Side-chain swaps in a nanobody designed against an Alteromonas 2Fe-2S protein

The target was a 2Fe-2S iron-sulfur cluster-binding protein from Alteromonas. Its site combined helix, strand and loop residues, with hydrophobic side chains lying among charged ones. All structures and binding outcomes were computed predictions, and none was measured.

Target sequence: MSHTIRITLDEVRKKPQVILKTMEDKRSAPESHCRGGHCGVCKCTLKAGKVRYLREPLAFLDDHEFLPCVSIPDTETVEIELEAG

Starting nanobody (VHH) sequence: QVQLVESGGGSAQPGGSLRLSCAVSGSLDNLITLGWFRQAPGKQRELVARIRSVGGTINYADSVKGRFTISRDNGWNTVYLQSNSLKPEDSAVYYCNVFLYDEEEEELYNYWGQGTQVTVSS

Structure prediction before any mutation:
Amino acid sequence: MSHTIRITLDEVRKKPQVILKTMEDKRSAPESHCRGGHCGVCKCTLKAGKVRYLREPLAFLDDHEFLPCVSIPDTETVEIELEAG
Amino acid sequence: QVQLVESGGGSAQPGGSLRLSCAVSGSLDNLITLGWFRQAPGKQRELVARIRSVGGTINYADSVKGRFTISRDNGWNTVYLQSNSLKPEDSAVYYCNVFLYDEEEEELYNYWGQGTQVTVSS
């Protein structure tokens, strides 16, 4: 079962960090491995909003996928789909 | 390093206007946002308005939409907040903020000025 997490640009500004770290703070983060944008283990589905990459994502991404380990929100809010455990 | 100096605060009557300015110095490489926040006594600092560097999209707090206008010069050396139709609820210290990514340090940073007081009589 999946669920949606909302992350805002303002909360990332308040605690400066990539989306993955904010997801970890919320206890709702995907598995991660390299945490540097090249293995793809952390990839998630972006249901709404846009992200900005702080370094070029080298992993293969389908449409609507993104890498929270190297990105921050580029809209006021992003909505991320996670598979429930 | 980035340094921010706010000016233009002061007293106003309800319905009045003030124009706030923020002088920005230092390197703005990888700027993410530049904007204004405010903090009233006993409250947390809240967003007023900000501009995203990519695309130039502007976001306003609901409480100021239609009354406040954020703008900047072409070089990002000065950011303005035109504050019209002022209300007593707008009384606060107004802070300029820069949010950027430092590639060398691989860190995200906030920079703040010391603030400028806006007081609207009740």

Residues were numbered sequentially along each chain, not by an antibody scheme. The target site comprised helical Leu9, Asp10, Val12 and Arg13, strand residues Arg52 and Ile72, and loop residues Pro16, Gln17, Val18, Leu54, Arg55, Asp74, Thr75 and Glu76. Each variant was made from and compared with the parent, the best binder design up to that point.

The first variant, asparagine 30 to aspartate with arginine 52 to isoleucine, was predicted to perform worse against the target than the parent. In CDR2, binder Arg52 had rested against target Asp74, hydrogen-bonded to its backbone and formed a salt bridge with Glu76. Isoleucine could supply neither polar interaction. Asn30 in CDR1 had no stable contact, but the variant could not be placed reliably, and either swap could have been responsible.

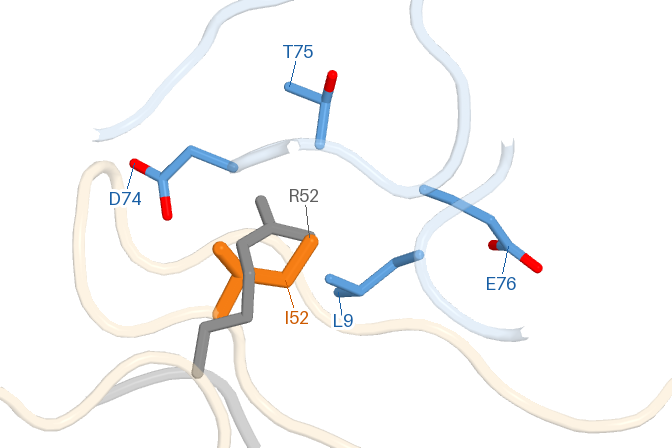
Arginine 52 to isoleucine, with the old side chain in gray, the new one in orange and target Leu9, Asp74, Thr75 and Glu76 in blue. In every panel, a dashed line is a polar contact in that particular model; the description keeps to bonds found in a majority of the models.

Valine 54 to glycine with phenylalanine 99 to tyrosine was likely a large setback. Val54 in CDR2 had lain against target Arg52, and Phe99 in CDR3 against target Val12, Arg13 and Pro16. No dependable binding geometry emerged. Glycine may have loosened its loop, or the tyrosine hydroxyl may have fitted poorly on a largely nonpolar surface.

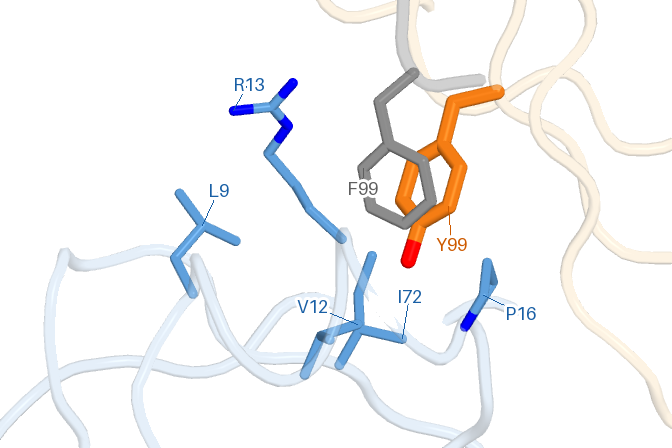
Phenylalanine 99 to tyrosine, near target Val12, Arg13 and Pro16.

Asparagine 30 to aspartate, arginine 52 to isoleucine and isoleucine 58 to proline gave a far worse predicted binder. This repeated the first pair of swaps, again removing the arginine that paired with target Glu76, and added proline at a CDR2 position with no lasting contact. Proline restricts the backbone, but the modelled complex was too uncertain to show how that mattered.

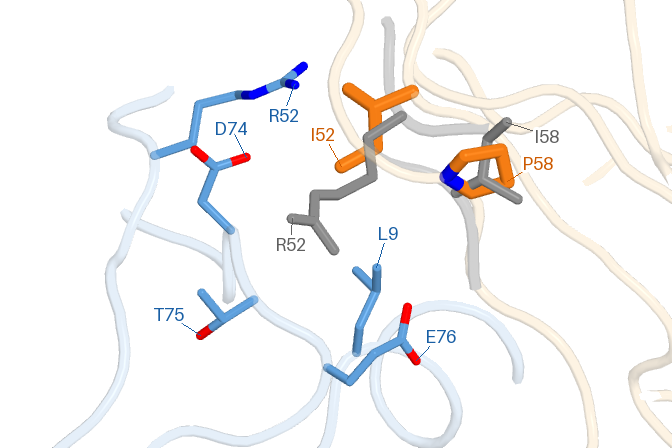
Arginine 52 to isoleucine and isoleucine 58 to proline, overlaid on the parent's pose near target Leu9, Asp74 and Glu76.

The variant combining arginine 52 to isoleucine, aspartate 102 to asparagine and tyrosine 109 to glutamate was predicted to outperform the parent. Binder Ile52 settled against target Leu9, Asp74 and Thr75, exchanging polar bonds for nonpolar contact. Neither CDR3 position, 102 or 109, engaged the target steadily before or after. Binder Arg50 lost its salt bridge to target Glu76, and binder Phe99 lost contact with Pro16.

Isoleucine 52 was therefore compatible with the site, which cast suspicion on Asp30 in the earlier variants, although the CDR3 swaps might instead have compensated for it. All three swaps were carried forward.

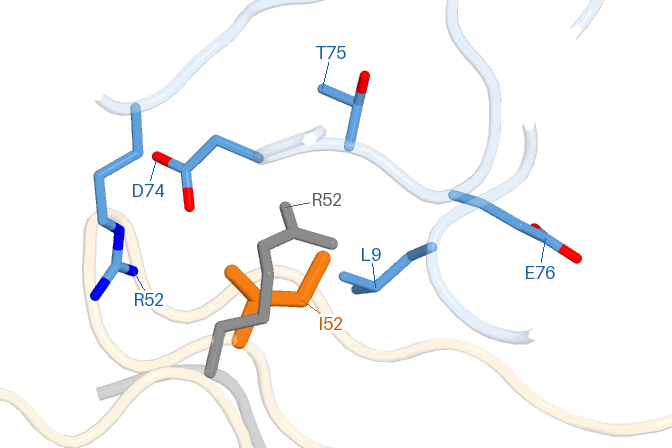
Arginine 52 to isoleucine, among target Leu9, Asp74, Thr75 and Glu76.

Phenylalanine 99 to tryptophan with glutamate 106 to proline was probably a major step back. In the parent's CDR3, Phe99 had contacted target Val12 and Arg13, while Glu106 only grazed target Arg55. The variant had no well-defined position on the target. The larger indole may have been crowded, or proline may have distorted the loop.

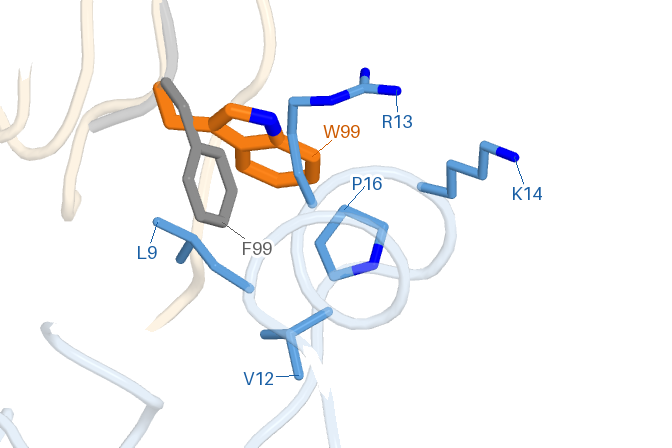
Phenylalanine 99 to tryptophan, overlaid on the parent's pose beside target Val12, Arg13 and Pro16.

Arginine 50 to glutamine, asparagine 59 to serine and leucine 108 to valine produced much poorer computed binding. Arg50 in CDR2 had contacted target Leu9 and formed a salt bridge with Asp10, despite the nearby positive charge of Arg13. Binder Asn59 had met target Glu76, and Leu108 in CDR3 had spanned target Pro16, Gln17, Leu54 and Ile72. Shorter side chains and a lost charge plausibly weakened these contacts, though no reliable structure confirmed it.

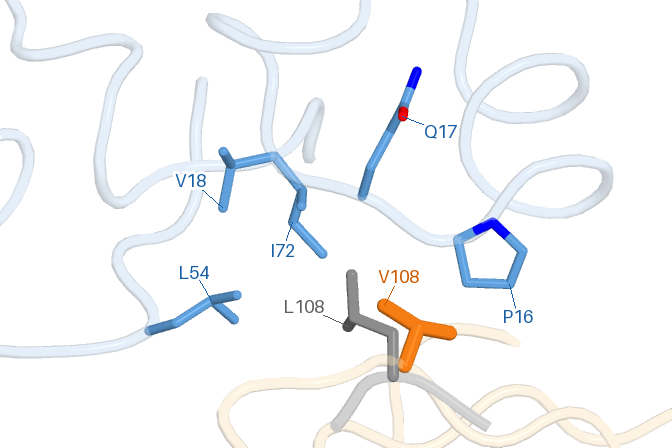
Leucine 108 to valine, superimposed on the parent's pose with target Pro16, Gln17, Leu54 and Ile72.

With aspartate 29 to serine and glutamate 103 to leucine, the next variant performed better than the parent in the predictions. Neither position, in CDR1 and CDR3 respectively, held a persistent target contact in either form, although binder Phe99 regained target Pro16. Both swaps removed negative charge, but direct contacts did not explain the gain. This variant became the parent.

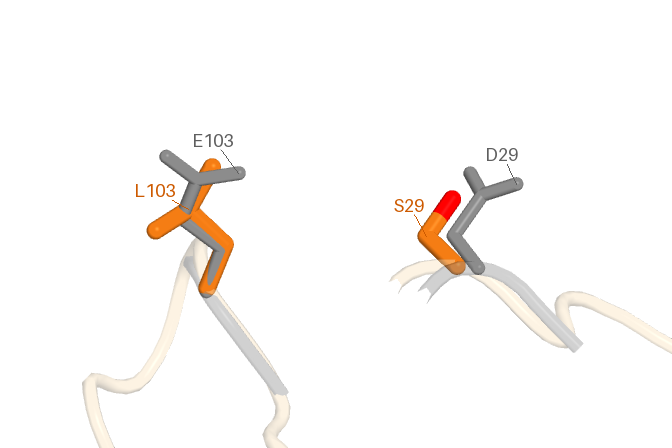
Aspartate 29 to serine and glutamate 103 to leucine, with no target residue close enough to draw.

Isoleucine 52 to leucine with asparagine 110 to aspartate was likely a severe setback. Binder Ile52 had fitted against target Leu9, Asp74 and Thr75, and Asn110 in CDR3 had hydrogen-bonded to both the backbone and side chain of target Arg13. Aspartate lacks the amide that can donate to a backbone carbonyl, and leucine branches differently from isoleucine. Either could have mattered, and the variant's placement remained uncertain.

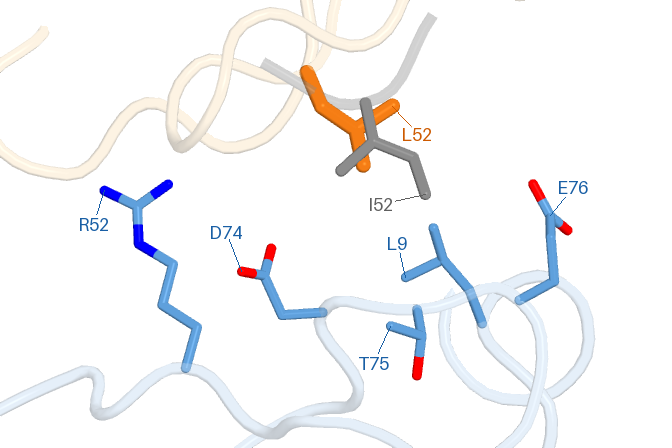
Isoleucine 52 to leucine, near target Leu9, Asp74 and Thr75.

Tyrosine 101 to leucine with glutamate 106 to leucine made a much worse modelled binder. In CDR3, Leu101 still met target Leu54, as the tyrosine had. Binder Glu106, which in this parent formed a salt bridge with target Arg55, gave way to a leucine that only brushed Leu54 and Arg55. The lost charge pair, the lost aromatic surface or both could have accounted for the decline.

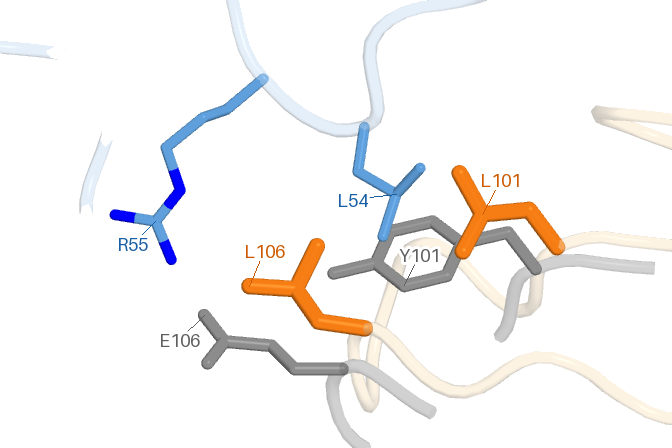
Tyrosine 101 to leucine and glutamate 106 to leucine, beside target Leu54 and Arg55.

A variant carrying phenylalanine 99 to glutamate, tyrosine 101 to phenylalanine and asparagine 110 to glutamate was predicted to perform far below the parent. Its contacts could not be assigned with confidence. Glu99 put a charge where a ring had covered target Val12, Arg13 and Pro16, and Glu110 removed the amide that bonded to Arg13. Both seemed more disruptive than losing a hydroxyl near target Leu54, but the effects were not separated.

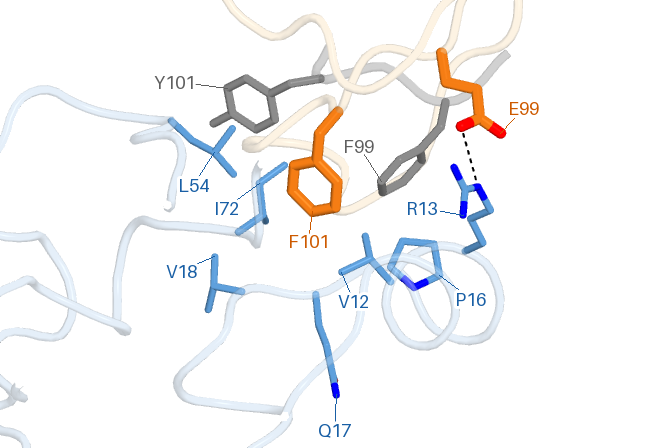
Tyrosine 101 to phenylalanine and phenylalanine 99 to glutamate, with target Val12, Arg13, Pro16 and Leu54.

Isoleucine 32 to leucine with tyrosine 101 to tryptophan was likely a setback. Leu32 in CDR1 retained the contacts with target Arg52 and Ile72, and binder Trp101 retained target Leu54. Because the partners were unchanged, the contacts left the result unexplained.

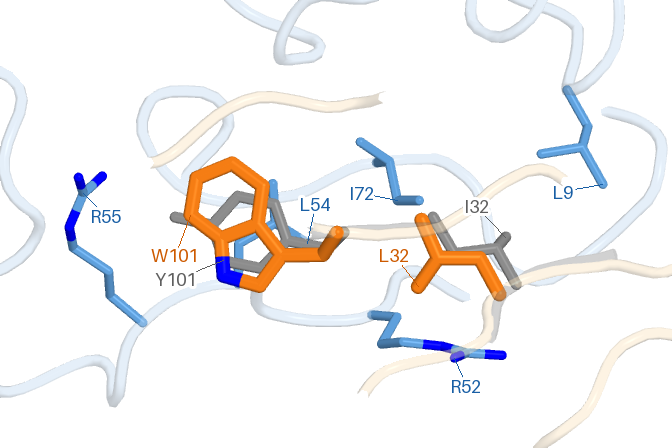
Isoleucine 32 to leucine and tyrosine 101 to tryptophan, near target Arg52, Leu54 and Ile72.

Leucine 31 to isoleucine, isoleucine 32 to valine and leucine 108 to isoleucine yielded far weaker predicted binding. The backbone of binder Leu31 had hydrogen-bonded to target Arg52, while binder Ile32 and Leu108 had both reached target Ile72. No convincing arrangement was found for the variant. All three swaps preserved hydrophobicity, suggesting that length or branching mattered at one or more of these positions.

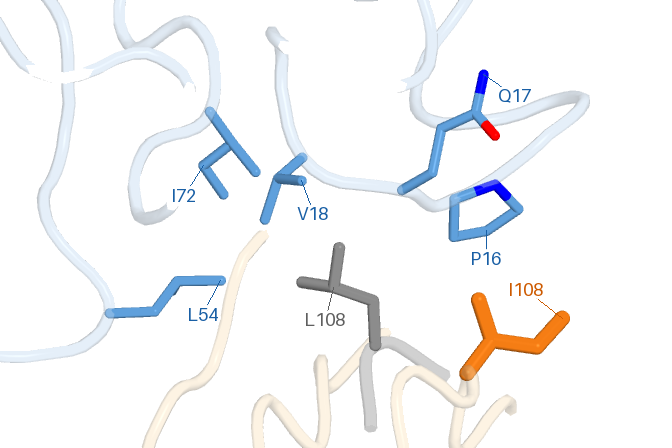
Leucine 108 to isoleucine, among target Pro16, Gln17, Val18, Leu54 and Ile72.

Against the target, the variant with isoleucine 32 to leucine, asparagine 97 to serine and phenylalanine 99 to tyrosine was expected to fare far worse than the parent. Asn97 in CDR3 had made only glancing contact with target Arg13, and the new interface was unresolved. Leu32 and Tyr99 had each appeared in a poorer variant already, consistent with a disturbed fit near target Ile72 or Val12, though neither was tested alone.

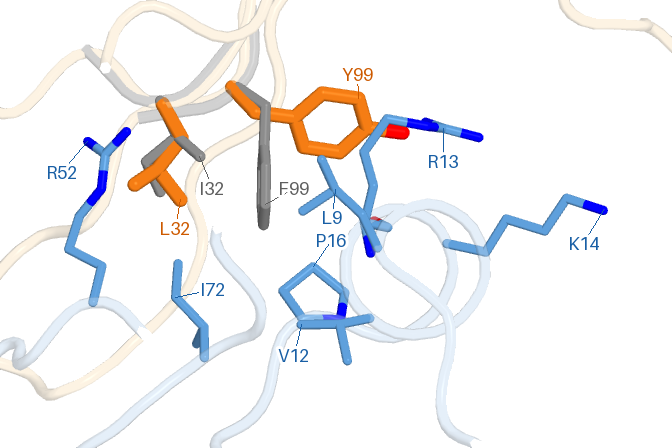
Isoleucine 32 to leucine and phenylalanine 99 to tyrosine, overlaid on the parent's pose with target Val12, Arg13, Arg52 and Ile72.

Glutamate 107 to arginine with asparagine 110 to glutamate was probably a large loss. Binder Glu110 lay against target Arg13 and formed a salt bridge in place of the asparagine's hydrogen bonds, while position 107 remained without a stable partner. Binder Arg50 regained its bridge to target Glu76, but binder Phe99 lost Pro16 and framework Trp112 lost Arg13. The new charge pairs apparently did not offset the lost bonds and packing, although the charge reversal at 107 could also have contributed.

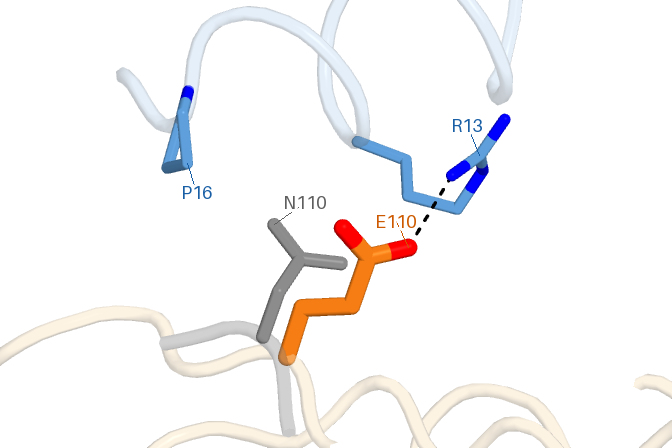
Asparagine 110 to glutamate, beside target Arg13 and Pro16.

Phenylalanine 99 to leucine with leucine 108 to threonine gave a much worse computed binder. The original CDR3 residues had together covered a target surface running from Val12 through Pro16 to Leu54 and Ile72. Smaller side chains, one of them polar, probably covered it less well, but the variant could not be positioned with any certainty.

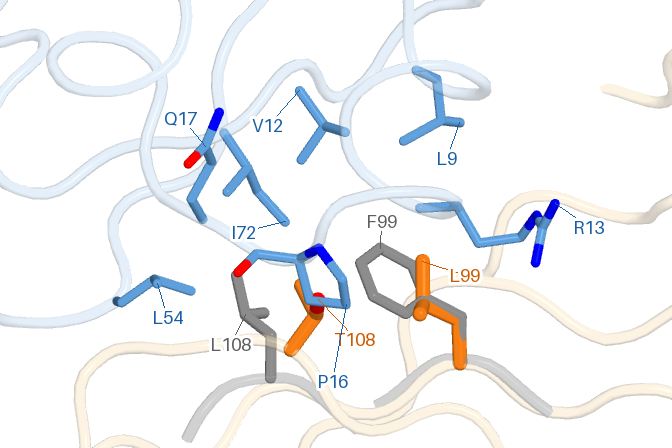
Leucine 108 to threonine and phenylalanine 99 to leucine, superimposed on the parent's pose near target Val12, Pro16, Leu54 and Ile72.

The variant with isoleucine 52 to arginine, asparagine 102 to aspartate and asparagine 110 to aspartate was predicted to perform much worse than the parent. It restored two starting residues, including the arginine that had once bridged to target Glu76, yet gave no trustworthy complex. Every variant with an acid at binder position 110 had done badly, pointing to the amide's bonds with target Arg13, though other swaps were always present.

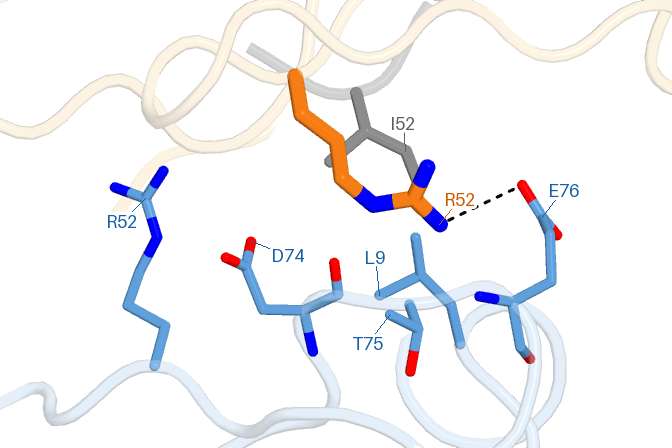
Isoleucine 52 to arginine, near target Leu9, Asp74, Thr75 and Glu76.

Arginine 50 to tyrosine with tyrosine 101 to tryptophan was likely a wash. Binder Tyr50 gave up the salt bridge to target Asp10 but leaned on Leu9 and Arg13, removing a close approach of positive charges. Binder Trp101 kept target Leu54, while target Arg13 lost its side-chain hydrogen bond with Asn110 and its contact with Trp112. Gains and losses may have cancelled, and the parent was retained.

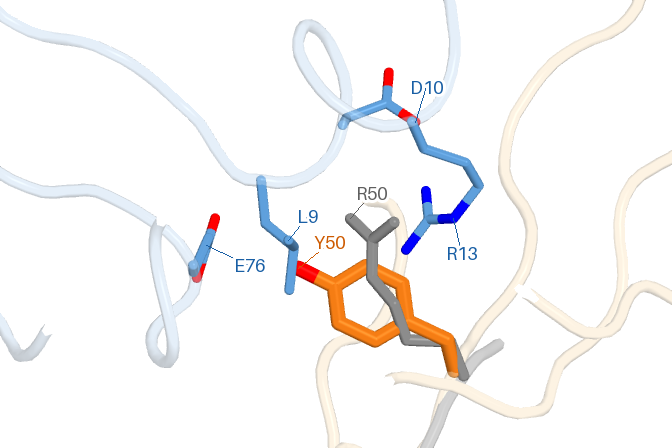
Arginine 50 to tyrosine, with target Leu9, Asp10, Arg13 and Glu76.

Leucine 34 to methionine with isoleucine 58 to proline made a better predicted binder. Neither position, in CDR1 and CDR2 respectively, contacted the target consistently before or after. Binder Arg50, however, gained packing against target Asp10 and a salt bridge with Glu76, suggesting an indirect adjustment of the loops. Pro58 had earlier appeared in a far poorer variant, so its effect may have depended on the surrounding sequence. Both swaps were kept.

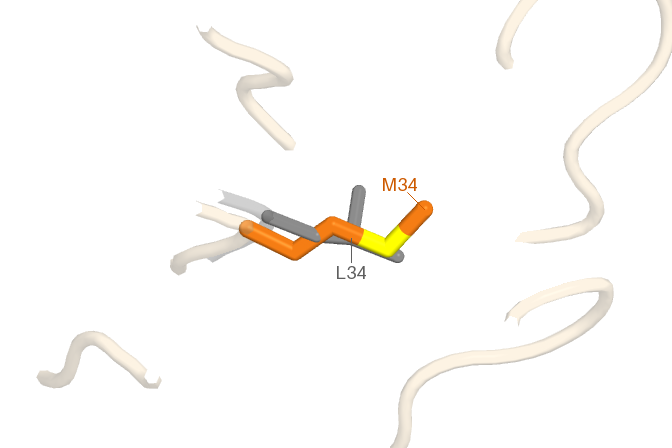
Leucine 34 to methionine, with no target residue near enough to show.

This last variant was the best overall and was predicted to bind far better than the starting design, with moderate confidence in its modelled interface. It differed from the start by Ser29, Met34, Ile52, Pro58, Asn102, Leu103 and Glu109, of which only Ile52 contacted the target steadily.

Final sequence: QVQLVESGGGSAQPGGSLRLSCAVSGSLSNLITMGWFRQAPGKQRELVARIISVGGTPNYADSVKGRFTISRDNGWNTVYLQSNSLKPEDSAVYYCNVFLYNLEEEELENYWGQGTQVTVSS

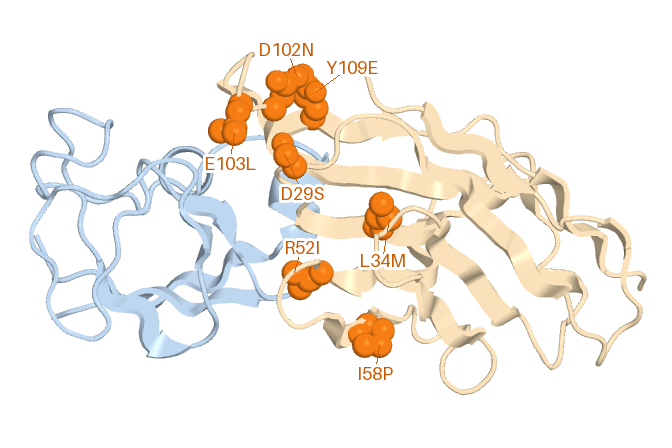
The final complex, with the target in pale blue, the binder in pale orange and side chains that differ from the start as orange spheres.

Overall, the predictions favored a binder that surrounded target Arg13 with aromatic rings and a neutral amide. Framework Phe37 and Trp112 lay against it, Phe99 extended across to target Val12 and Pro16, and Asn110 supplied hydrogen bonds. Beside this, they favored leucine at binder position 108 over target Pro16, Gln17, Leu54 and Ile72, an aromatic residue at 101 against Leu54, and isoleucine at 32 against target Arg52 and Ile72. Target Arg52 also hydrogen-bonded to binder Ser53 and the Leu31 backbone. In CDR2, the preferred design placed Ile52 between target Leu9 and the Asp74 to Glu76 loop, with Arg50 pairing with target Asp10 and Glu76, although tyrosine at 50 was tolerated alongside Trp101.

The predictions disfavored variants that replaced binder Phe99, put an acid at 30 or 110, reshaped Ile32 or Leu108, or removed both the ring at 101 and the charge at 106. Because the swaps came in groups, these preferences remained inferences. The favored course was to preserve the closely fitting residues, even against conservative swaps, and to vary the loop positions around them.